The target, a PEP-CTERM protein-sorting domain-containing protein from Roseateles: MKISTASRLALLLSLLVSASLAQAASTLSIQFVGEDPNAPVLSTSFSDDYATGRLSYVDAGGRSFYAYCVELQQDFAPASLGMKTYTVGSFSAPQATALQGLFSTSYAGLSNAYQQAAFQVAVWEITHEKESSTFNVSAGNGGFFFAGLSDVSAAGAADLNANFTNQVNSYLAAASDYQGPARYQLTRLDHKGFQDLVVATAVPEPSSYALLLCGLAGMGLIVRRRTVR

The starting minibinder: MTREEIVLFKRIERKYYMLEDLLEESPAPDAPEALRELREMWERVQREAASGGMSADDMREALRQFDEFQKEHLPGVLDDDRRFRR

This is the structural model for those sequences.
Amino acid sequence: MKISTASRLALLLSLLVSASLAQAASTLSIQFVGEDPNAPVLSTSFSDDYATGRLSYVDAGGRSFYAYCVELQQDFAPASLGMKTYTVGSFSAPQATALQGLFSTSYAGLSNAYQQAAFQVAVWEITHEKESSTFNVSAGNGGFFFAGLSDVSAAGAADLNANFTNQVNSYLAAASDYQGPARYQLTRLDHKGFQDLVVATAVPEPSSYALLLCGLAGMGLIVRRRTVR
Amino acid sequence: MTREEIVLFKRIERKYYMLEDLLEESPAPDAPEALRELREMWERVQREAASGGMSADDMREALRQFDEFQKEHLPGVLDDDRRFRR
Repeated sequence: MKISTASRLALLLSLLVSASLAQAASTLSIQFVGEDPNAPVLSTSFSDDYATGRLSYVDAGGRSFYAYCVELQQDFAPASLGMKTYTVGSFSAPQATALQGLFSTSYAGLSNAYQQAAFQVAVWEITHEKESSTFNVSAGNGGFFFAGLSDVSAAGAADLNANFTNQVNSYLAAASDYQGPARYQLTRLDHKGFQDLVVATAVPEPSSYALLLCGLAGMGLIVRRRTVR
Repeated sequence: MTREEIVLFKRIERKYYMLEDLLEESPAPDAPEALRELREMWERVQREAASGGMSADDMREALRQFDEFQKEHLPGVLDDDRRFRR
């Protein structure tokens, strides 16, 4: 029996998938541009007085994008160092699931530095809480926790810290409850010496996929009629 | 190792790789010799940790030694640390 056309196509598709997977060790050169000027300064169980929130980067082609830190145990790569080369990495399956829930529920709605800071603390809870199914940043819950806002007046500090804790835990609860489709492609960027990052790229909604598929099918029908003629 | 020791060792390791990256790109004439010294410091930490001979206090001292190395060989390079910008 000779190798069929379908067998050749399956072999070629396997080779294409293998070649794509072999590109998983890709790199990206990026430079830090800045943080939100209103980024709150806060402390956690891993750091004191750390300006916290959304980070801005530029790639080698001059394209701007946002990122969040995925760990606290490395020094930050300041803009003065120019471009640094990061390796595209991956999250563990539990981290990837939790981060997808977090980004899918809350990322698009972030509208100010306070929310971005709370979201960043939620990212850190997920990345530093390896075996817990319950994410919570209150003191005494696992090894990572929120320890307080810096530079707040003594009057109302307890309320401000409670409100911030509640905001972070609200993002984490939404992440844990999410069972919808992935709304973002999440890319981990790793550096041996500087803080690792997560970058989100929006994916089309499922209804947008349906419209794209309908459009492609329509184009296929037009092409097919011409071919048959 | 205790959880604290694991965290401290990770911080030392990350600090080493940061300093290695900076020195490999440094134009300073003493950068090659500094890089050799840095690698010897890191090898010593790895040997002592592998033998079970490093307490948390020993790891804090190692981290302090890497901080002093940074000040000596890379002065001002990371002065924009965001933790101190308030």

The site is mostly loops, including target residues E71 to P78 and H191 to D196, along with helical L81 and K84 on a strand. The binder meets it with helices 1 and 4. All structures and binding outcomes here are computed by a model, not measured.

Binder R11, in helix 1, packs against target Q73. What does R11H do?

Prediction: Affinity is essentially unchanged. Histidine keeps the packing and hydrogen-bonds to the Q73 backbone, while binder R14 trades a hydrogen bond with target Q74 for one with the F194 backbone. The starting design remains the current lead.

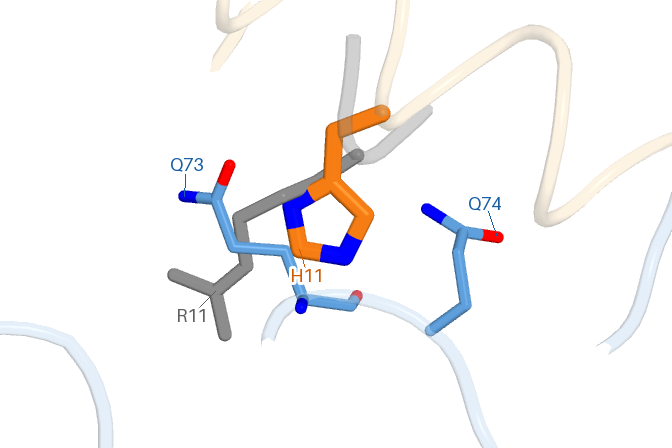
R11H beside target Q73 and Q74, with the old side chain gray, the new one orange and target residues blue. These views use one predicted model apiece and draw its polar contacts as dashes; a bond that most other predictions lack is treated as absent in the text.

Binder L78, in helix 4, rests on target P78, and R86, in the terminal loop, grazes target V41 and D151. How does L78H with R86Q fare?

Prediction: This variant is predicted to bind worse, and no reliable pose emerges. Polar histidine may suit the proline less well than leucine, but the edits are not separated.

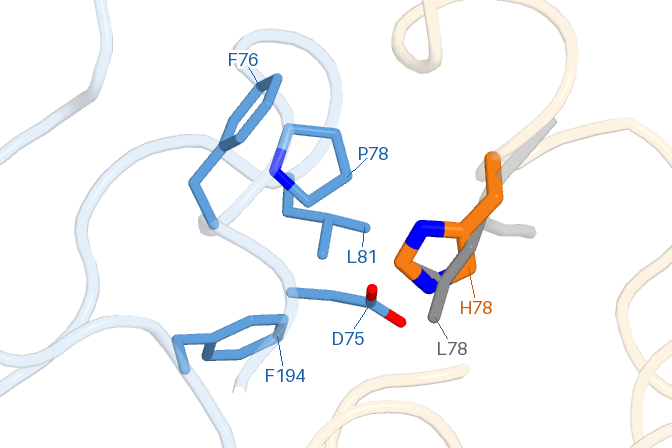
L78H with target D75, F76, P78, L81 and F194.

Binder Y17, in helix 1, lies against target K192. What follows from Y17I?

Prediction: Predicted affinity falls sharply, and the binder cannot be placed with confidence. A flat aromatic ring probably covers the lysine's long side chain in a way that short, branched isoleucine cannot.

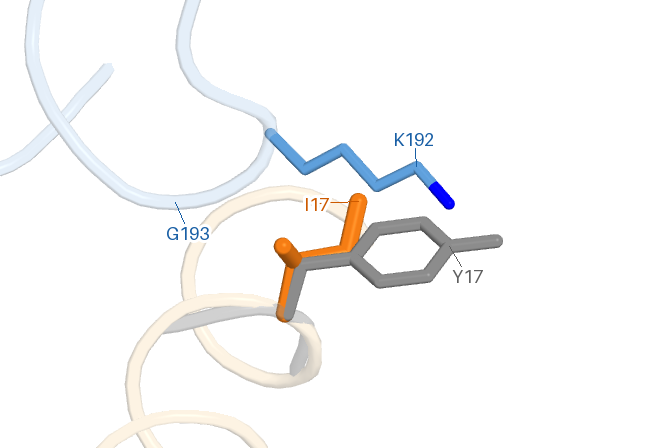
Y17I, laid onto the earlier pose, with target K192 and G193.

Binder R82, in helix 4, only brushes target E35 and A51. What about reversing its charge with R82D?

Prediction: Predicted binding holds level. Aspartate makes no lasting contact, and binder R85 now packs on target D49. Position 82 seems peripheral in this pose.

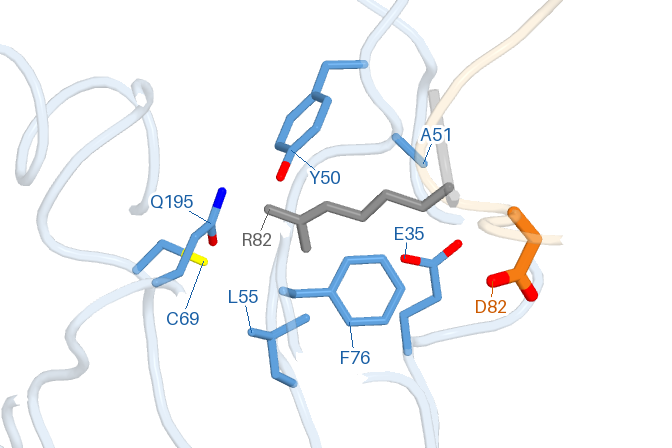
R82D with target E35, Y50, A51 and F76.

Binder R86 skims target V41 and D151. What happens with R86Y?

Prediction: Affinity stays about the same. Tyrosine merely grazes D151. This tolerance hints that L78H was the costlier edit in the earlier pair.

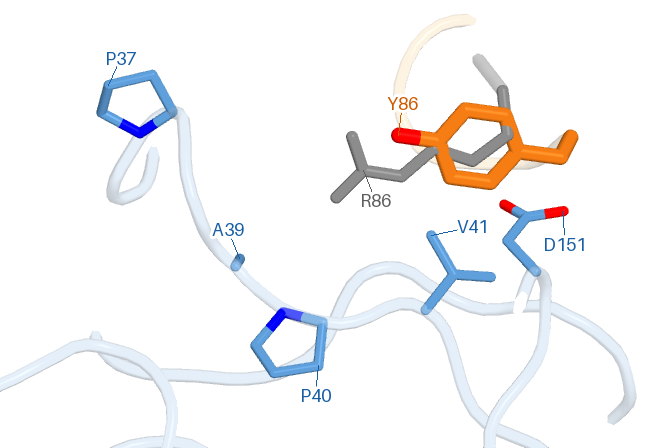
R86Y with target P37, V41 and D151.

Binder D21, in helix 1, forms a salt bridge with target K84. How does D21E compare?

Prediction: The edit is predicted to strengthen binding, and the variant becomes the current lead. Glutamate keeps the bridge, packs on K84 and hydrogen-bonds to target H191, probably thanks to its extra methylene. The pose shifts, bringing binder R82 to target E35 and the P37 backbone, and binder R83 to target Y50.

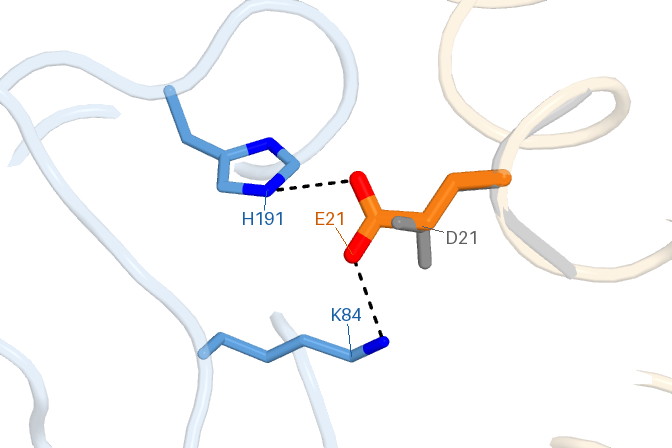
D21E with target K84 and H191, the old binder laid onto the new pose.

Binder R86 now packs on target D49 and pairs with D151. What does R86K do?

Prediction: There is no appreciable change in predicted affinity, so the current lead stands. Lysine gives up those contacts and just brushes target D48, suggesting that they contribute little.

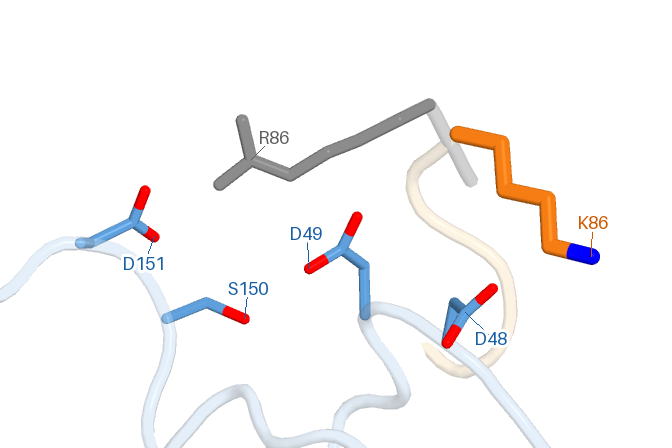
R86K with target D48, D49 and D151.

Binder R14, in helix 1, bridges to target E71 and D196, packs on Q74 and hydrogen-bonds to the backbone of H191, K192 and F194. Binder D81, in helix 4, lies on target F76. What comes of R14K with D81Q?

Prediction: The pair is predicted to stabilize the complex greatly and joins D21E in the current lead. K14 keeps most of arginine's contacts, trading the K192 hydrogen bond for packing on K192 and G193. Q81 packs on target D75, F76 and P78 and hydrogen-bonds to the F76 backbone.

The pose shifts: binder R3 reaches the target H128 backbone, binder K10 pairs with target E71, and binder V77 meets target L81, while binder L78 and R82 lose contacts. Slimmer lysine may fit better, and glutamine removes a negative charge near D75, but neither edit can be credited alone.

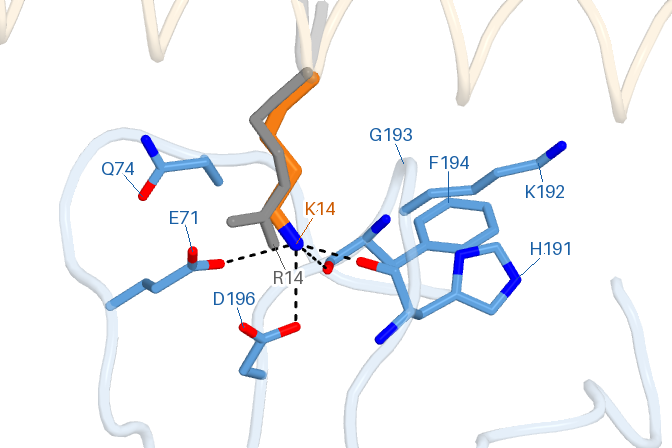
R14K with target E71, Q74, H191 to F194 and D196.

Binder R85, in the terminal loop, pairs with target E35, packs on Y50 and F76 and hydrogen-bonds to the A51 backbone. What is the effect of R85D?

Prediction: It is predicted to weaken binding severely. Aspartate holds no stable contact, and the binder shifts, losing the salt bridge from its K15 to target D75. The short acid probably lacks the reach and is repelled by E35.

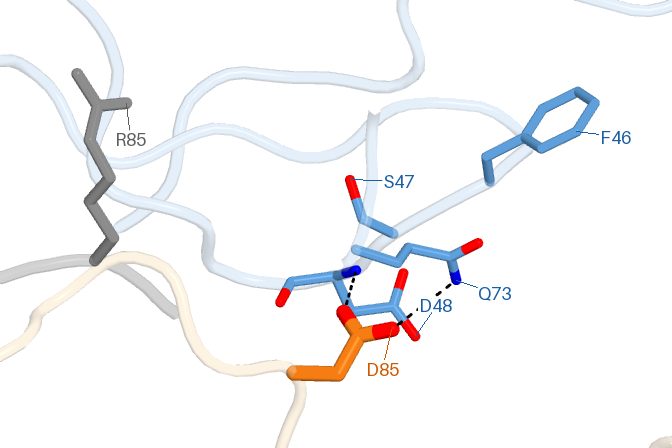
R85D with target F46, S47, D48 and Q73, the old binder laid onto the new pose.

Binder V77, in helix 4, touches target L81. How does V77F fare?

Prediction: Predicted affinity falls. Phenylalanine spreads across target D75, P78, L81 and F194, yet binder R3, Q81 and R85 lose contacts with target H128, P78 and Y50, respectively. The bulky ring may disturb the fit elsewhere.

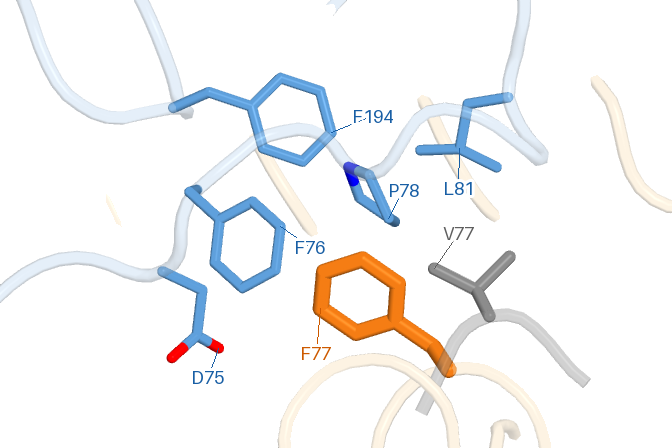
V77F with target D75, F76, P78, L81 and F194.

In helix 1, binder K15 pairs with target D75, and binder E20 grazes target K192. What about K15V with E20D?

Prediction: The variant is predicted to bind much worse. Neither new residue keeps a steady contact. The lost salt bridge is the likelier cause, although both replacements also favor helix less, and neither is tested alone.

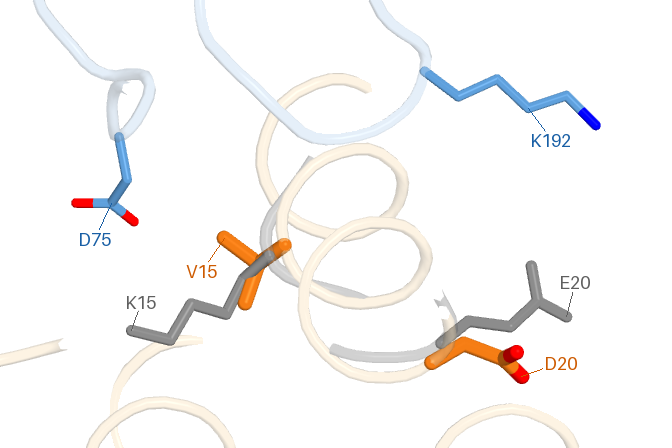
K15V and E20D with target D75 and K192.

Binder V7, in helix 1, makes only glancing contact with target Q73. What does V7A do?

Prediction: The edit is predicted to destabilize the complex. Alanine loses touch with the target and the pose shifts, separating binder R3, K10 and V77 from their partners. So faint an original contact does not readily explain this.

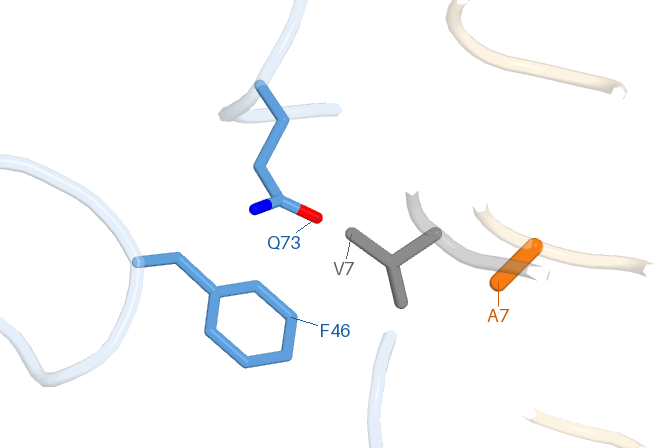
V7A with target F46 and Q73.

Binder E21 pairs with target K84 and hydrogen-bonds to H191. What follows from E21S?

Prediction: Predicted affinity drops steeply. Serine engages neither, and new contacts from binder R3 to target E129 and binder R11 to target Q73 do not compensate. With glutamate ahead of aspartate too, both charge and reach appear to matter.

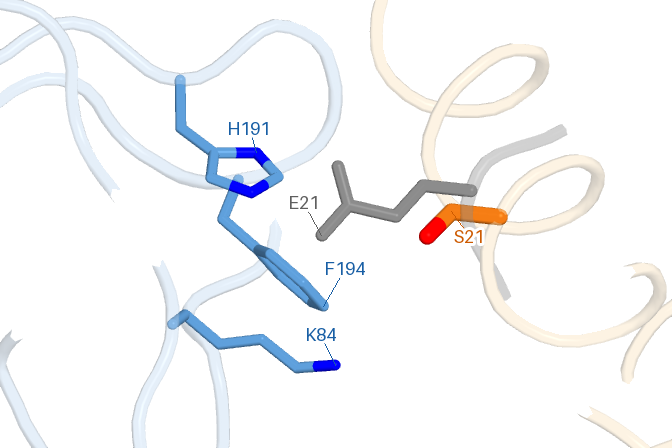
E21S with target K84, H191 and F194.

Binder K14 sits among target E71, D196 and the H191 to F194 backbone. One turn along, binder M18 packs on target D75, G193 and F194. What happens with K14R and M18E?

Prediction: Together they are predicted to weaken binding greatly, leaving no trustworthy pose. Earlier designs accommodated arginine, so suspicion falls on burying glutamate beside D75 and F194, though the reversion may contribute.

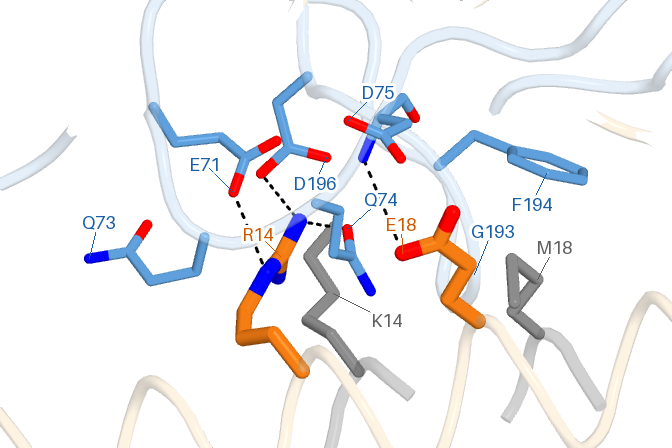
K14R and M18E with target E71, D75, G193, F194 and D196.

Binder R11 rests on target Q73, and binder F84, in helix 4, on target F32 and F76. How does R11K with F84H compare?

Prediction: This variant is predicted to bind worse. Lysine only skims Q73 and Q74, while histidine still packs on the phenylalanines, perhaps less favorably because it is smaller and more polar. Either edit could be responsible.

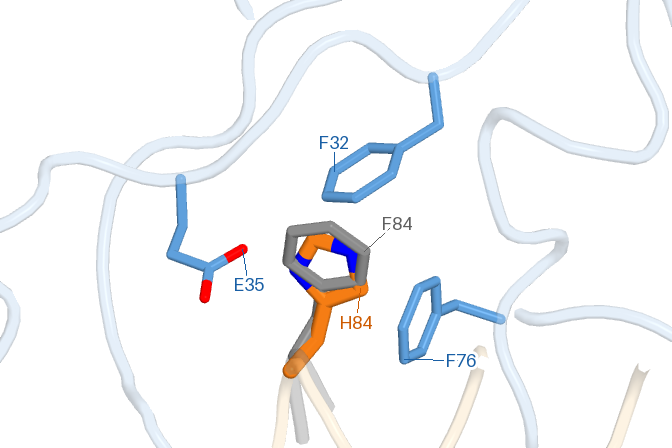
F84H with target F32, E35 and F76.

Binder R85 spans target E35, Y50, A51 and F76. What does R85L do?

Prediction: Predicted affinity falls, though less than with aspartate. Leucine retains only the packing on Y50. That order suggests that hydrophobic contact helps, but arginine's charge and hydrogen bonding add more.

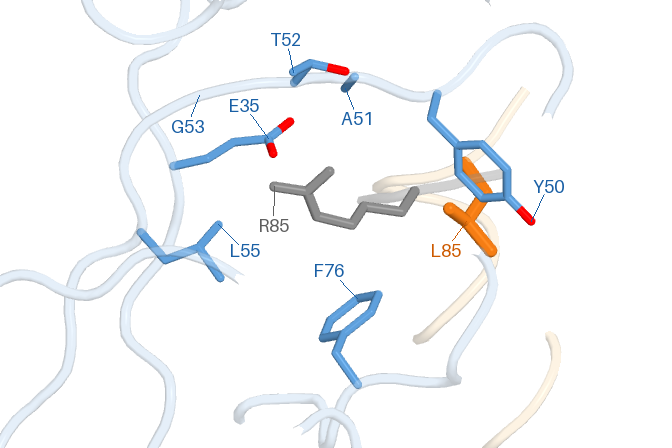
R85L with target E35, Y50, A51 and F76.

Binder R11 packs on target Q73, and binder E25, in helix 1, pairs with target K84. What comes of R11Y with E25R?

Prediction: The pair is predicted to destabilize the complex substantially. Tyrosine still packs on Q73, while R25 rests on target L81 and puts positive charge beside K84. The pose shifts, and binder K15 and E21 lose their bonds to target D75 and H191. Charge repulsion is a plausible cause, but it is not isolated.

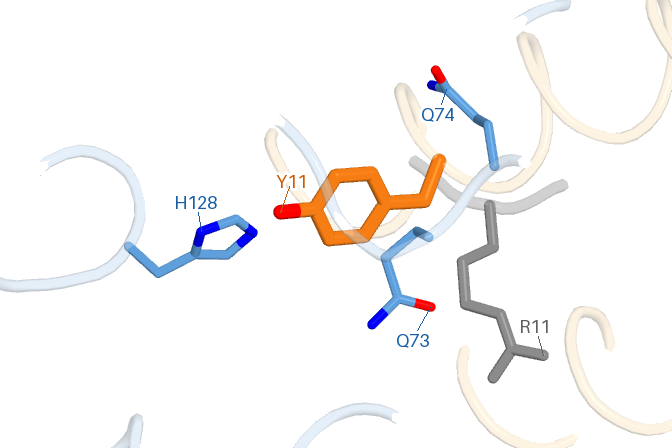
R11Y with target Q73, Q74 and H128.

The best design overall carries D21E, R14K and D81Q and is predicted to bind far better than the start, with a confidently modelled interface.

Its sequence: MTREEIVLFKRIEKKYYMLEELLEESPAPDAPEALRELREMWERVQREAASGGMSADDMREALRQFDEFQKEHLPGVLDDQRRFRR

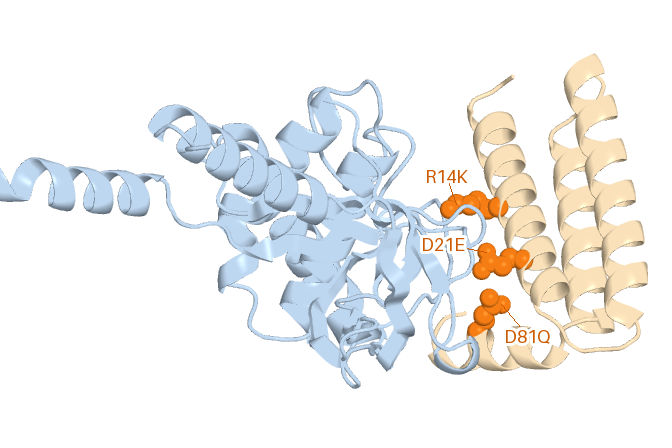
The final complex, with the target pale blue, the binder pale orange and side chains that differ from the start as orange spheres.

What does this target want? Along helix 1, the predictions favor positive residues at binder positions 10, 14 and 15, facing target E71, D196 and D75, and glutamates at 21 and 25, facing target K84. Between them, they favor an aromatic ring at 17 against target K192 and hydrophobic methionine at 18 against target F194.

At the binder's other end, they favor a compact hydrophobe at 77, neutral glutamine at 81, phenylalanine at 84 against target F32 and F76, and arginine at 85 reaching target E35. The support for positions 14, 15, 18, 25, 81 and 84 comes from paired edits, and that for 10 from contacts alone. Binder positions 82 and 86 look permissive.

The predictions disfavor like charges beside target E35, D75 or K84, shorter side chains at binder positions 7, 17 and 21, and a bulky ring at 77, even though it touches more of the target.